User: I have an antibody Fv designed against a bleomycin resistance protein from the Terrabacteria group. How does it sit on the target?

Target: MTFLAATPALPVRDVARAVAFYRERLGFESPHVDPGFAVMRRDRVEIHLWEANNPSCPGAEPFLAGSASCRVRVTGLPQLYAEFQAQGVVHPNGALAGRPWGVDDFTILDIDGNAIGFDAPTGADS

Starting design: VH: QVQLVQSGAEVKKPGASVKVSCKASGYTRTILYIHWVRQAPGQGLEWMGRINVGSGSTKYAPRLQDRVTMTRDTSTSTVYMELSSLRSEDTAVYYCARLRFEEPDYWGQGTTVTVSS VL: DVVMTQSPLSLPVTLGQPASISCKSSQSLQLSGGSTFLNWFQQRPGQSPRRLIYWASDRDSGVPDRFSGSGSGTDFTLKISRVEAEDVGVYYCMQSLQDPYTFGQGTRLEIK

Co-folded model of the target and the binder:
């Protein structure tokens, strides 16, 4: 058996408004959209969105919206940073910087406050 | 504030191609998608597709997918829409637009493409 | 493709009177939470389109409050409470839930 990938599932307050945010601010496509759930895809990356205030969903609580985080490995990190900075989504304390463990990264906040980190090995895009 | 300025009117023969440009100015770094919409004389609006100006990724309306190509030049803040194998039914005004929830939309002035023999 | 059907296609209105335009989608445009992927556009004679309404009921900045949108699921309405001369033009509904984005046929509003 072989693990192939991990797919982040991020809790949101309103799936429709979150889908629009991911499309229009983060450049994702939405190949699948249901009541209370959506699949967001950009390149090879897939992120799932789920409605945190749906009482029919096990573990759903309204206060969970925005409570999750994930990290995405990318190429072209400086160009992606410029794109997201222009969209106004970069976390106030998440500006592009080098880290002691050998990556450069930055962090964005989605519409509900979920944090998405984007990283690349230091020097990989130079 | 954003302005979208399109290339001038085109007259083409059936079977030819047309390439319409759409140049953005102002706060262009906030633009992620440019959509293309056309309108035949006396007819309604038809969505043709969109391009992500950062990645170059495109989505086309299935009806036009075999004939439409959208590209961008990030250095000039310009997107292009090319429609090939033109027919008389392609006579229309072609618009580029930035459409985004909760922010004002911006439209180009339109480019008239006339296909006639 | 989601089919958008407008009625009426022609709408003569007396100045100062209300106007109402219907739009129906072939499938629901509403997800959980009530938000709805329905937009309304105005196209004045000789001009590019302009969005008036998004999320079925939210006015864009600078759109007069005499314009209001309502509806849910598959049935939507654009209302103009008091028609003014500048409101002459064609009105389109559009869904943006799924590709391809699709417009209604348009409703031509004229002053009679």
């Amino acid at each position: 058996m072989t693990f192939l990938a991990a797919t982040p599932a991020l809790p949101v307050r309103d799936v429709a408004r979150a889908v629009a945010f991911y499309r229009e601010r983060l450049g994702f496509e939405s190949p699948h959209v249901d009541p209370g759930f959506a699949v967001m895809r950009r390149d090879r990356v897939e992120i799932h969105l789920w409605e945190a205030n749906n009482p029919s969903c096990p573990g759903a609580e309204p206060f969970l919206a925005g409570s999750a985080s994930c990290r995405v490995r990318v190429t072209g990190l400086p160009q992606l940073y410029a794109e997201f900075q222009a969209q106004g989504v970069v976390h106030p304390n998440g500006a592009l910087a080098g880290r002691p463990w050998g990556v450069d990264d930055f962090t964005i906040l989605d519409i509900d406050g979920n944090a998405i980190g984007f990283d690349a090995p230091t020097g990989a895009d130079s | 504030q954003v302005q979208l300025v399109q290339s001038g009117a085109e007259v083409k023969k059936p079977g030819a191609s047309v390439k319409v440009s759409c140049k953005a100015s102002g706060y262009t770094r906030t633009i992620l998608y440019i959509h293309w919409v056309r309108q035949a004389p006396g007819q309604g609006l038809e969505w043709m597709g969109r391009i992500n100006v950062g990645s170059g990724s495109t989505k086309y309306a299935p009806r036009l997918q075999d004939r439409v190509t959208m590209t961008r030049d990030t250095s000039t803040s310009t997107v292009y829409m090319e429609l090939s194998s033109l027919r008389s039914e392609d006579t229309a005004v072609y618009y580029c637009a930035r459409l985004r929830f909760e922010e004002p939309d911006y439209w180009g002035q339109g480019t008239t493409v006339t296909v006639s023999s | 493709d989601v089919v958008m059907t407008q009625s009426p296609l022609s709408l003569p209105v007396t100045l100062g009177q209300p106007a109402s335009i219907s739009c129906k989608s072939s499938q629901s445009l509403q997800l959980s939470g009530g938000s709805t992927f329905l937009n309304w556009f105005q196209q004045r004679p000789g001009q590019s389109p302009r969005r008036l309404i998004y999320w079925a009921s939210d006015r864009d900045s600078g759109v007069p409050d005499r314009f209001s949108g309502s509806g849910s699921g598959t049935d939507f309405t654009l209302k103009i409470s008091r028609v003014e001369a500048e409101d002459v033009g064609v009105y389109y509904c559009m869904q943006s839930l799924q590709d391809p984005y699709t417009f209604g046929q348009g409703t031509r509003l004229e002053i009679k």

Expert: Structures and binding changes alike are computed here, not measured. Numbering is sequential along each chain.

Heavy-chain CDR3 lies against a target helix: its Phe101 rests on target Ala20 and Glu24, while its Glu102 and Glu103 form salt bridges with target Arg17 and Arg25. Heavy-chain Arg50 pairs with target Glu29, and heavy-chain CDR1 reaches the helix carrying target Glu83 and Gln87. Light-chain Leu31, Phe37 and Trp55 gather around target Ala16.

User: Is heavy-chain Phe101Trp a favourable change for binding?

Expert: No, it is predicted to be very unfavourable. Besides its side-chain packing, the phenylalanine makes a backbone hydrogen bond to target Glu24. The mutant has no reliable placement, perhaps because the larger indole cannot fit against the helix.

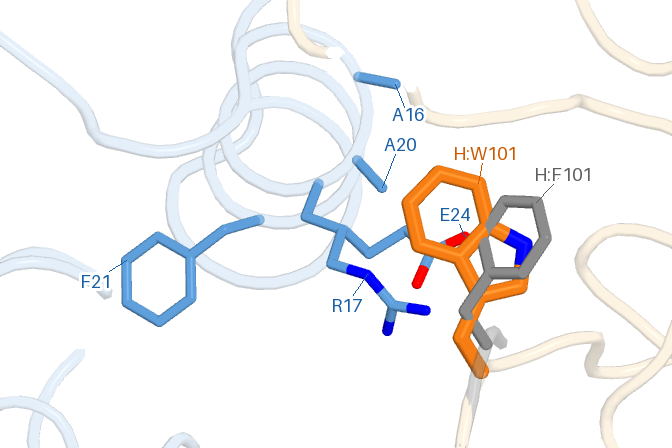
Heavy-chain Phe101Trp laid onto the earlier pose near target Ala20 and Glu24, with the old side chain gray, the new one orange and target residues blue. Here and below, any dashes link polar atoms that lie close in one sampled model; the text goes by what most predictions agree on, which may be fewer bonds.

User: Is light-chain Ser32His likely to be harmful?

Expert: Yes, the predicted harm is large. This CDR1 serine touches target Pro35 and hydrogen-bonds to target Glu51 and the Gly36 backbone. An imidazole may be too bulky for that niche, though the mutant gives no trustworthy structure to check.

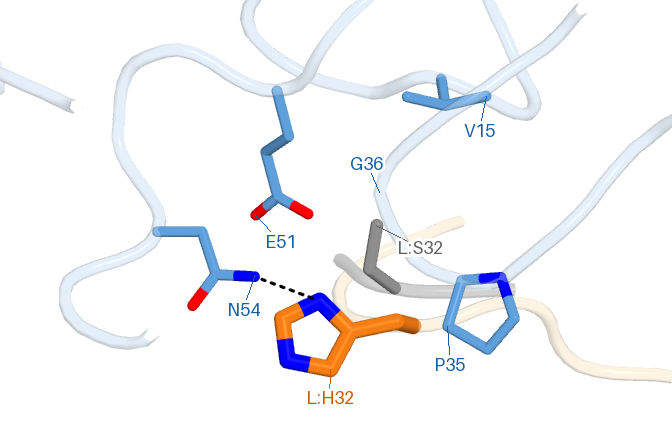
Light-chain Ser32His with target Pro35, Gly36 and Glu51.

User: Could light-chain Ser35Glu boost binding?

Expert: No, it is expected to reduce binding sharply. The serine, also in CDR1, hydrogen-bonds to target Asp14 and Arg17. Glutamate could suit the arginine, but repulsion from the aspartate may explain why the complex becomes uncertain.

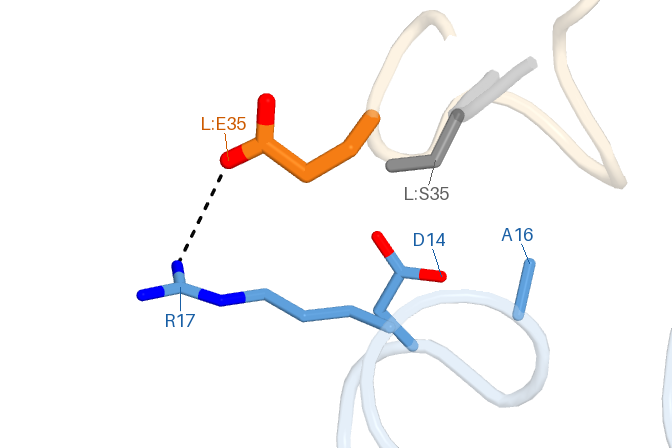
Light-chain Ser35Glu with target Asp14, Ala16 and Arg17.

User: Is heavy-chain Leu32Pro/Gly54Ala worth synthesizing for tighter binding?

Expert: No, it is predicted to bind far worse, with no settled pose. The CDR1 leucine lies against target Arg25, Gly27 and Glu83, whereas the CDR2 glycine has no lasting contact. Proline could remove that packing and distort the loop, but this mutant cannot separate the two mutations.

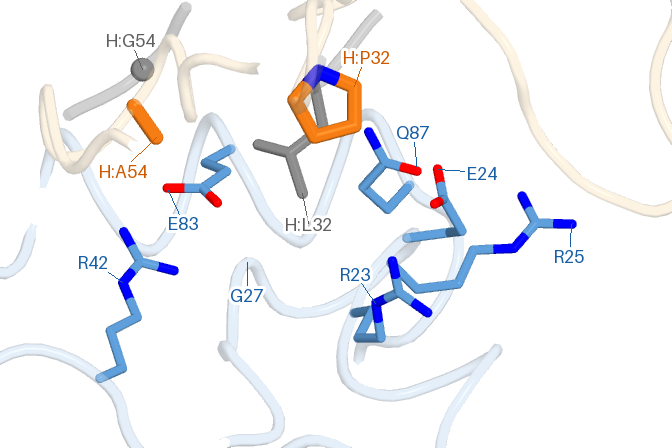
Heavy-chain Leu32Pro/Gly54Ala with target Arg25, Gly27 and Glu83.

User: Would heavy-chain Phe101Pro/Glu102Gly hold the target more firmly?

Expert: No, much less firmly in the prediction. The pair removes both the ring on target Ala20 and the charge paired with target Arg17, and proline also lacks a backbone NH. No dependable complex emerges, and either mutation could be responsible.

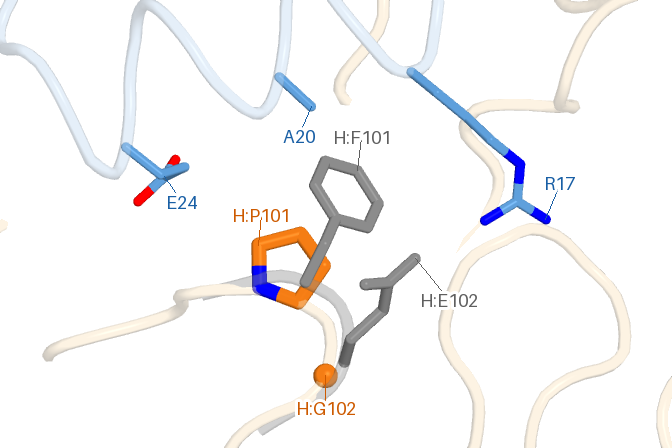
Heavy-chain Phe101Pro/Glu102Gly with target Arg17, Ala20 and Glu24.

User: Tighter or looser after heavy-chain Arg29Phe/Leu32Pro?

Expert: Far looser, as modelled. The CDR1 arginine originally leans on target Ala86, and the mutant's contacts cannot be trusted. Both mutants containing heavy-chain Pro32 fare badly, which casts suspicion on the proline, although it is never tested alone.

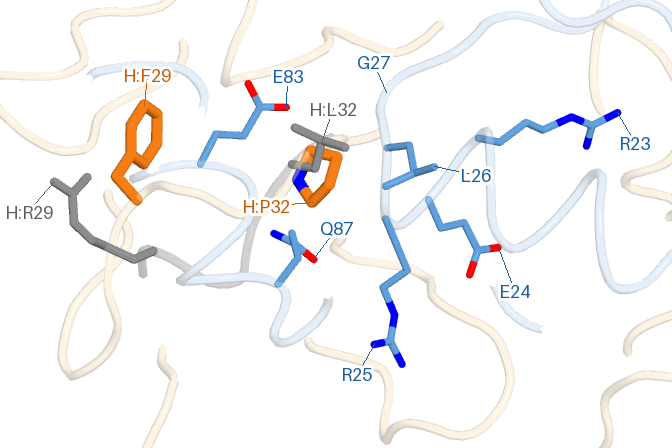
Heavy-chain Arg29Phe/Leu32Pro with target Arg25, Gly27, Glu83 and Gln87.

User: Is light-chain Ser35Tyr a favourable change?

Expert: Yes, it is predicted to be favourable, and this becomes the best design so far. Tyrosine packs against target Asp14 and Arg17 where serine made hydrogen bonds, so a broad, uncharged surface may suit this charged pair.

Elsewhere, heavy-chain Arg100 gains a hydrogen bond to the target Glu24 backbone, and light-chain Leu31 reaches target Asp34. In exchange, target Glu29 loses its hydrogen bond with heavy-chain Tyr33 and its contact with heavy-chain Lys59, and light-chain Ser32 leaves target Pro35.

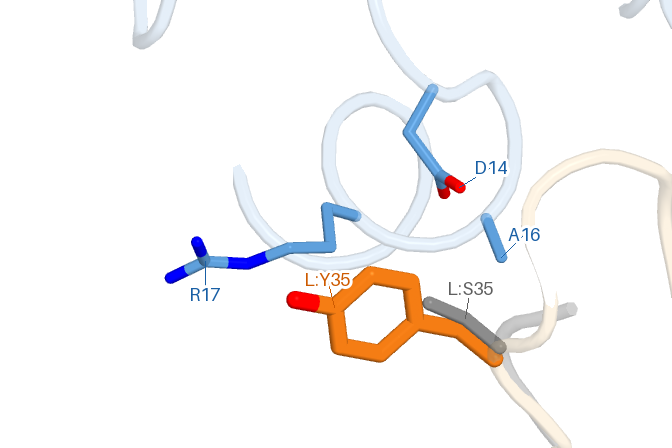
Light-chain Ser35Tyr with target Asp14, Ala16 and Arg17.

User: Is adding heavy-chain Tyr33Met/Gly54Ala likely to be harmful?

Expert: No, it is predicted to help, and both mutations join the best design so far. The CDR1 tyrosine only grazes target Arg23 and Gly27 through Glu29, and methionine likewise just brushes Arg23 and Gly27. Alanine adds packing against target Glu83. Light-chain Ser32 also regains target Pro35, and light-chain Leu97 meets target Val33. The new methyl group is a plausible contributor, but neither mutation can take sole credit.

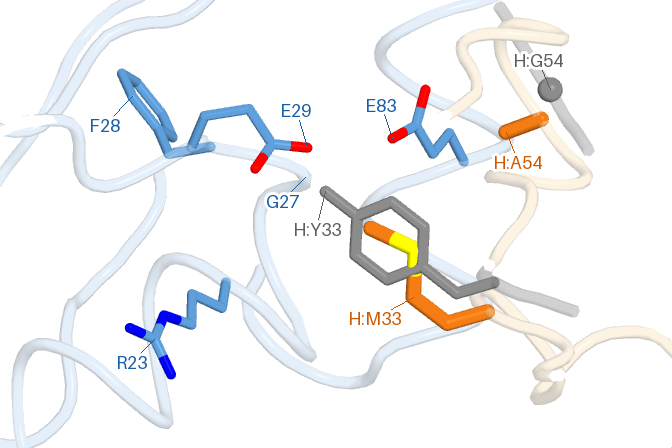
Heavy-chain Tyr33Met/Gly54Ala with target Arg23, Gly27, Glu29 and Glu83.

User: Could light-chain Tyr35Arg boost binding?

Expert: No, computed binding falls steeply, leaving no credible pose. The ring against target Asp14 and Arg17 gives way to a positive charge that Arg17 may repel. Since glutamate also fares badly here, I infer that either charge conflicts with one member of the pair.

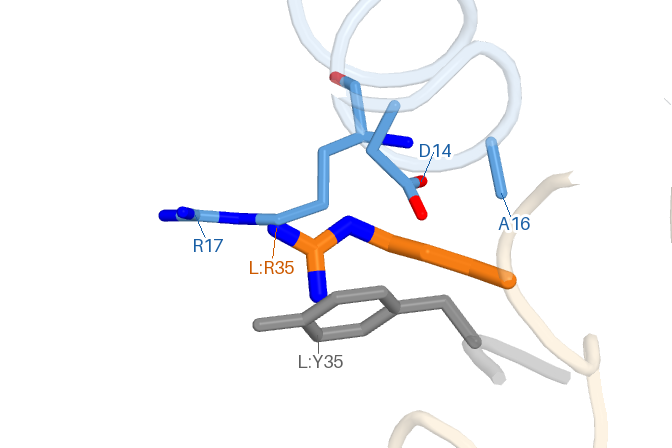
Light-chain Tyr35Arg laid onto the earlier pose near target Asp14 and Arg17.

User: Is heavy-chain Arg29Tyr/light-chain Leu97Asn worth making?

Expert: No, it is expected to bind far worse. The arginine now only skims target Ala86 and Gln87, while the CDR3 leucine covers target Val33 and makes a backbone hydrogen bond to target Arg23. Polar asparagine may be a poor partner for valine, but with two mutations and no reliable structure, the cause stays open.

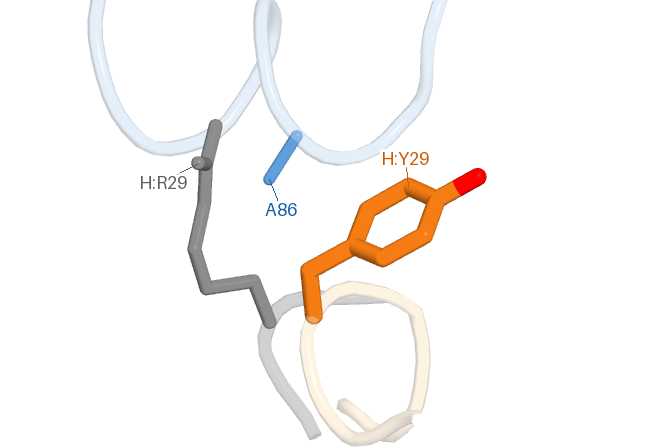
Heavy-chain Arg29Tyr laid onto the earlier pose near target Ala86.

User: Would heavy-chain Ala54Arg give a firmer hold?

Expert: No, the predicted hold is less firm. Arginine rests against target Glu83 as alanine does, without forming the salt bridge their charges might suggest. The contacts do not explain the decline, and alanine stays.

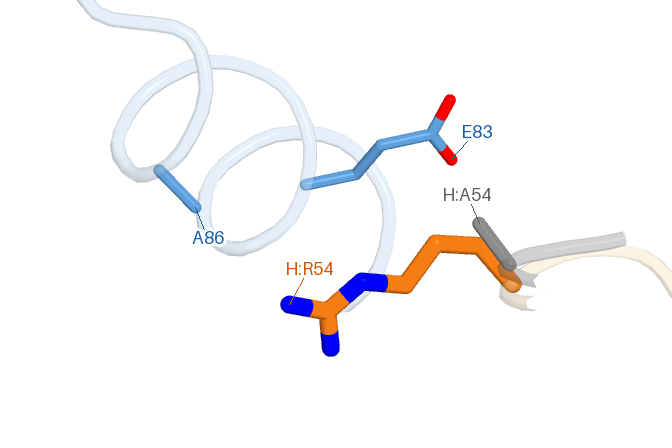
Heavy-chain Ala54Arg with target Glu83 and Ala86.

User: Tighter or looser after light-chain Leu31Asn?

Expert: Much looser, by prediction. This CDR1 leucine nestles among target Ala16, Val33, Asp34 and Pro35, a largely nonpolar patch. Asparagine is similar in size, but its amide is costly to bury, which may be why the mutant finds no convincing placement.

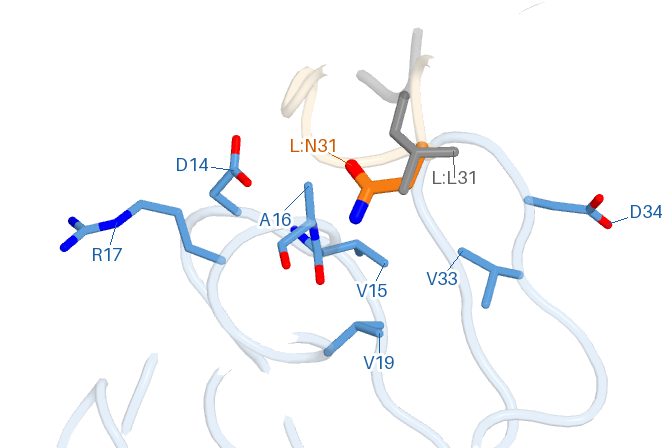
Light-chain Leu31Asn laid onto the earlier pose near target Ala16, Val33 and Asp34.

User: Is heavy-chain Leu99Glu/light-chain Leu31Met favourable?

Expert: No, it is modelled as strongly unfavourable, with an uncertain pose. Heavy-chain Leu99 in CDR3 lightly touches target Glu24, so glutamate could bring like charges together. Methionine keeps light-chain position 31 nonpolar but loses leucine's branched shape beside target Ala16 and Val33. Either effect could matter.

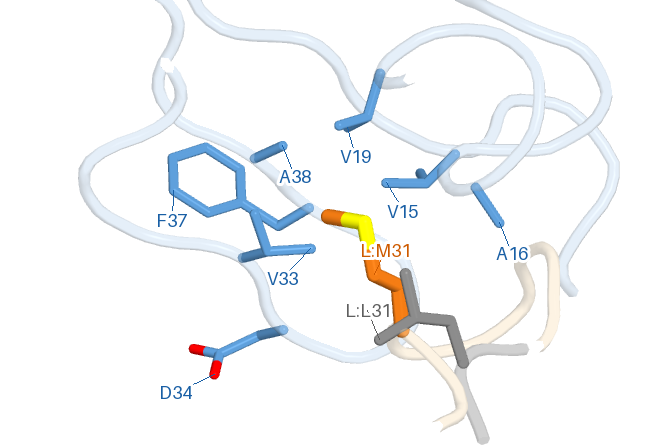
Light-chain Leu31Met laid onto the earlier pose near target Val15, Ala16 and Val33.

User: Is light-chain Leu31Lys likely to be harmful?

Expert: Yes, severely so in the prediction. Lysine would bring a charge into the patch around target Ala16 and Val33, and no well-defined complex results. Together with the asparagine mutant, this suggests that the site needs a hydrophobic side chain.

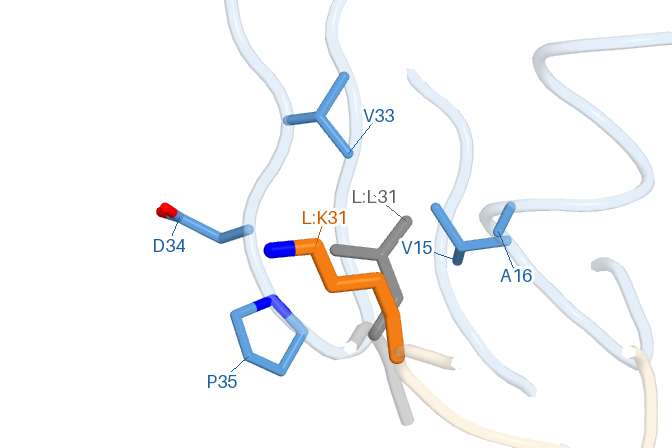
Light-chain Leu31Lys with target Ala16, Val33, Asp34 and Pro35.

User: Could heavy-chain Thr30Asn/light-chain Gln98Tyr boost binding?

Expert: Yes, predicted binding improves, making this the best design so far. In heavy-chain CDR1, asparagine keeps threonine's backbone hydrogen bond to target Gln87. In light-chain CDR3, tyrosine lies against target Val33, where glutamine had no consistent partner.

Light-chain Leu31 also gains a backbone-to-backbone hydrogen bond with target Gly36, and light-chain Ser32 switches its hydrogen bond from target Glu51 to Asp14. Both lose contact with target Pro35. Extra cover over the valine may explain the gain, though neither mutation is tested alone.

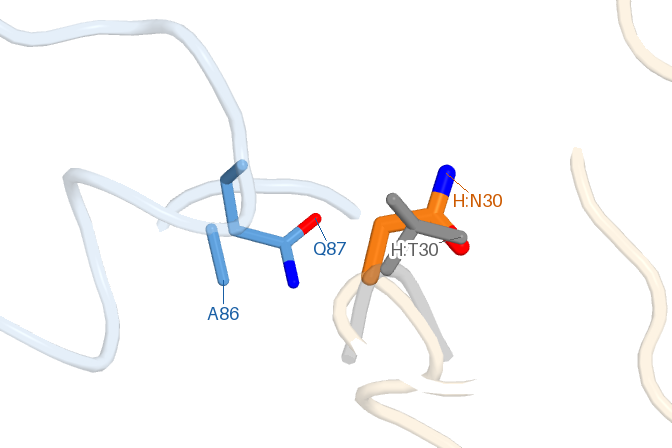
Heavy-chain Thr30Asn with target Ala86 and Gln87.

User: Is heavy-chain Leu32Glu worth synthesizing?

Expert: No, it is predicted to bind far worse. Leucine sits against target Arg25 and Glu83, whereas glutamate touches and hydrogen-bonds to target Gln87 in a shifted pose. Heavy-chain Asn30 loses its hydrogen bond to target Gln87, and heavy-chain Arg100 and Phe101 lose theirs to target Glu24. Heavy-chain Arg29 and Met33 gain some packing, but heavy-chain Arg50 approaches the like-charged target Arg23. Repulsion from target Glu83 may drive the shift.

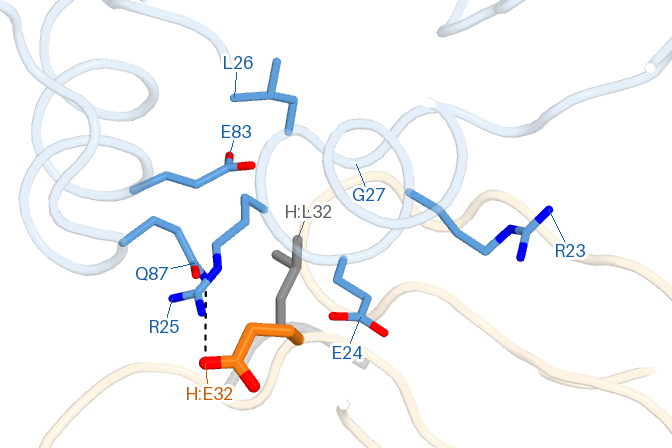
Heavy-chain Leu32Glu with target Arg25, Glu83 and Gln87.

User: Which design ranks highest overall?

Expert: The one combining heavy-chain Thr30Asn/Tyr33Met/Gly54Ala with light-chain Ser35Tyr/Gln98Tyr. It is predicted to bind far better than the start, with a confidently modelled interface.

Its sequence: VH: QVQLVQSGAEVKKPGASVKVSCKASGYTRNILMIHWVRQAPGQGLEWMGRINVASGSTKYAPRLQDRVTMTRDTSTSTVYMELSSLRSEDTAVYYCARLRFEEPDYWGQGTTVTVSS VL: DVVMTQSPLSLPVTLGQPASISCKSSQSLQLSGGYTFLNWFQQRPGQSPRRLIYWASDRDSGVPDRFSGSGSGTDFTLKISRVEAEDVGVYYCMQSLYDPYTFGQGTRLEIK

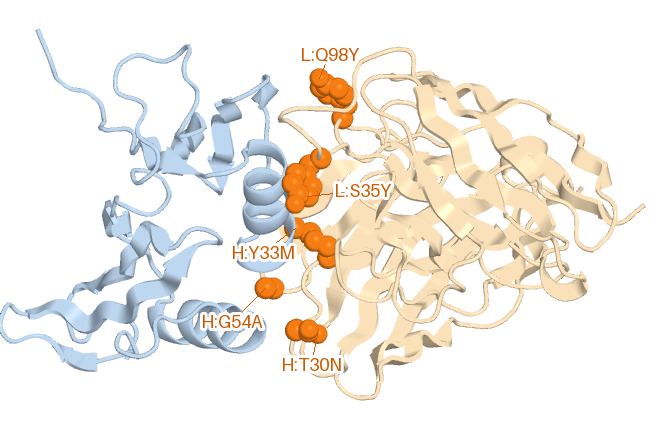
The whole final complex, with the target pale blue, the binder pale orange and side chains that differ from the start as orange spheres.

User: What does this target want from a binder?

Expert: The predictions favour nonpolar and aromatic cover over target Ala16, Val19, Ala20 and Val33, supplied by light-chain Leu31, Phe37, Trp55, Leu97 and Tyr98 and by heavy-chain Phe101. Around this core, heavy-chain Arg50, Glu102 and Glu103 complement the charges of target Glu29, Arg17 and Arg25, while backbone hydrogen bonds anchor target Arg23, Glu24, Gly36 and Gln87.

They also favour neutral light-chain Tyr35 over target Asp14 and Arg17, a small polar light-chain Ser32, and uncharged heavy-chain Leu32 and Ala54 beside target Glu83.

In the light chain, they argue against polar or charged residues at position 31, histidine at 32 and either charge at 35. In the heavy chain, they argue against glutamate at 32, arginine at 54 and tryptophan at 101, and less certainly against proline at 32 or 101.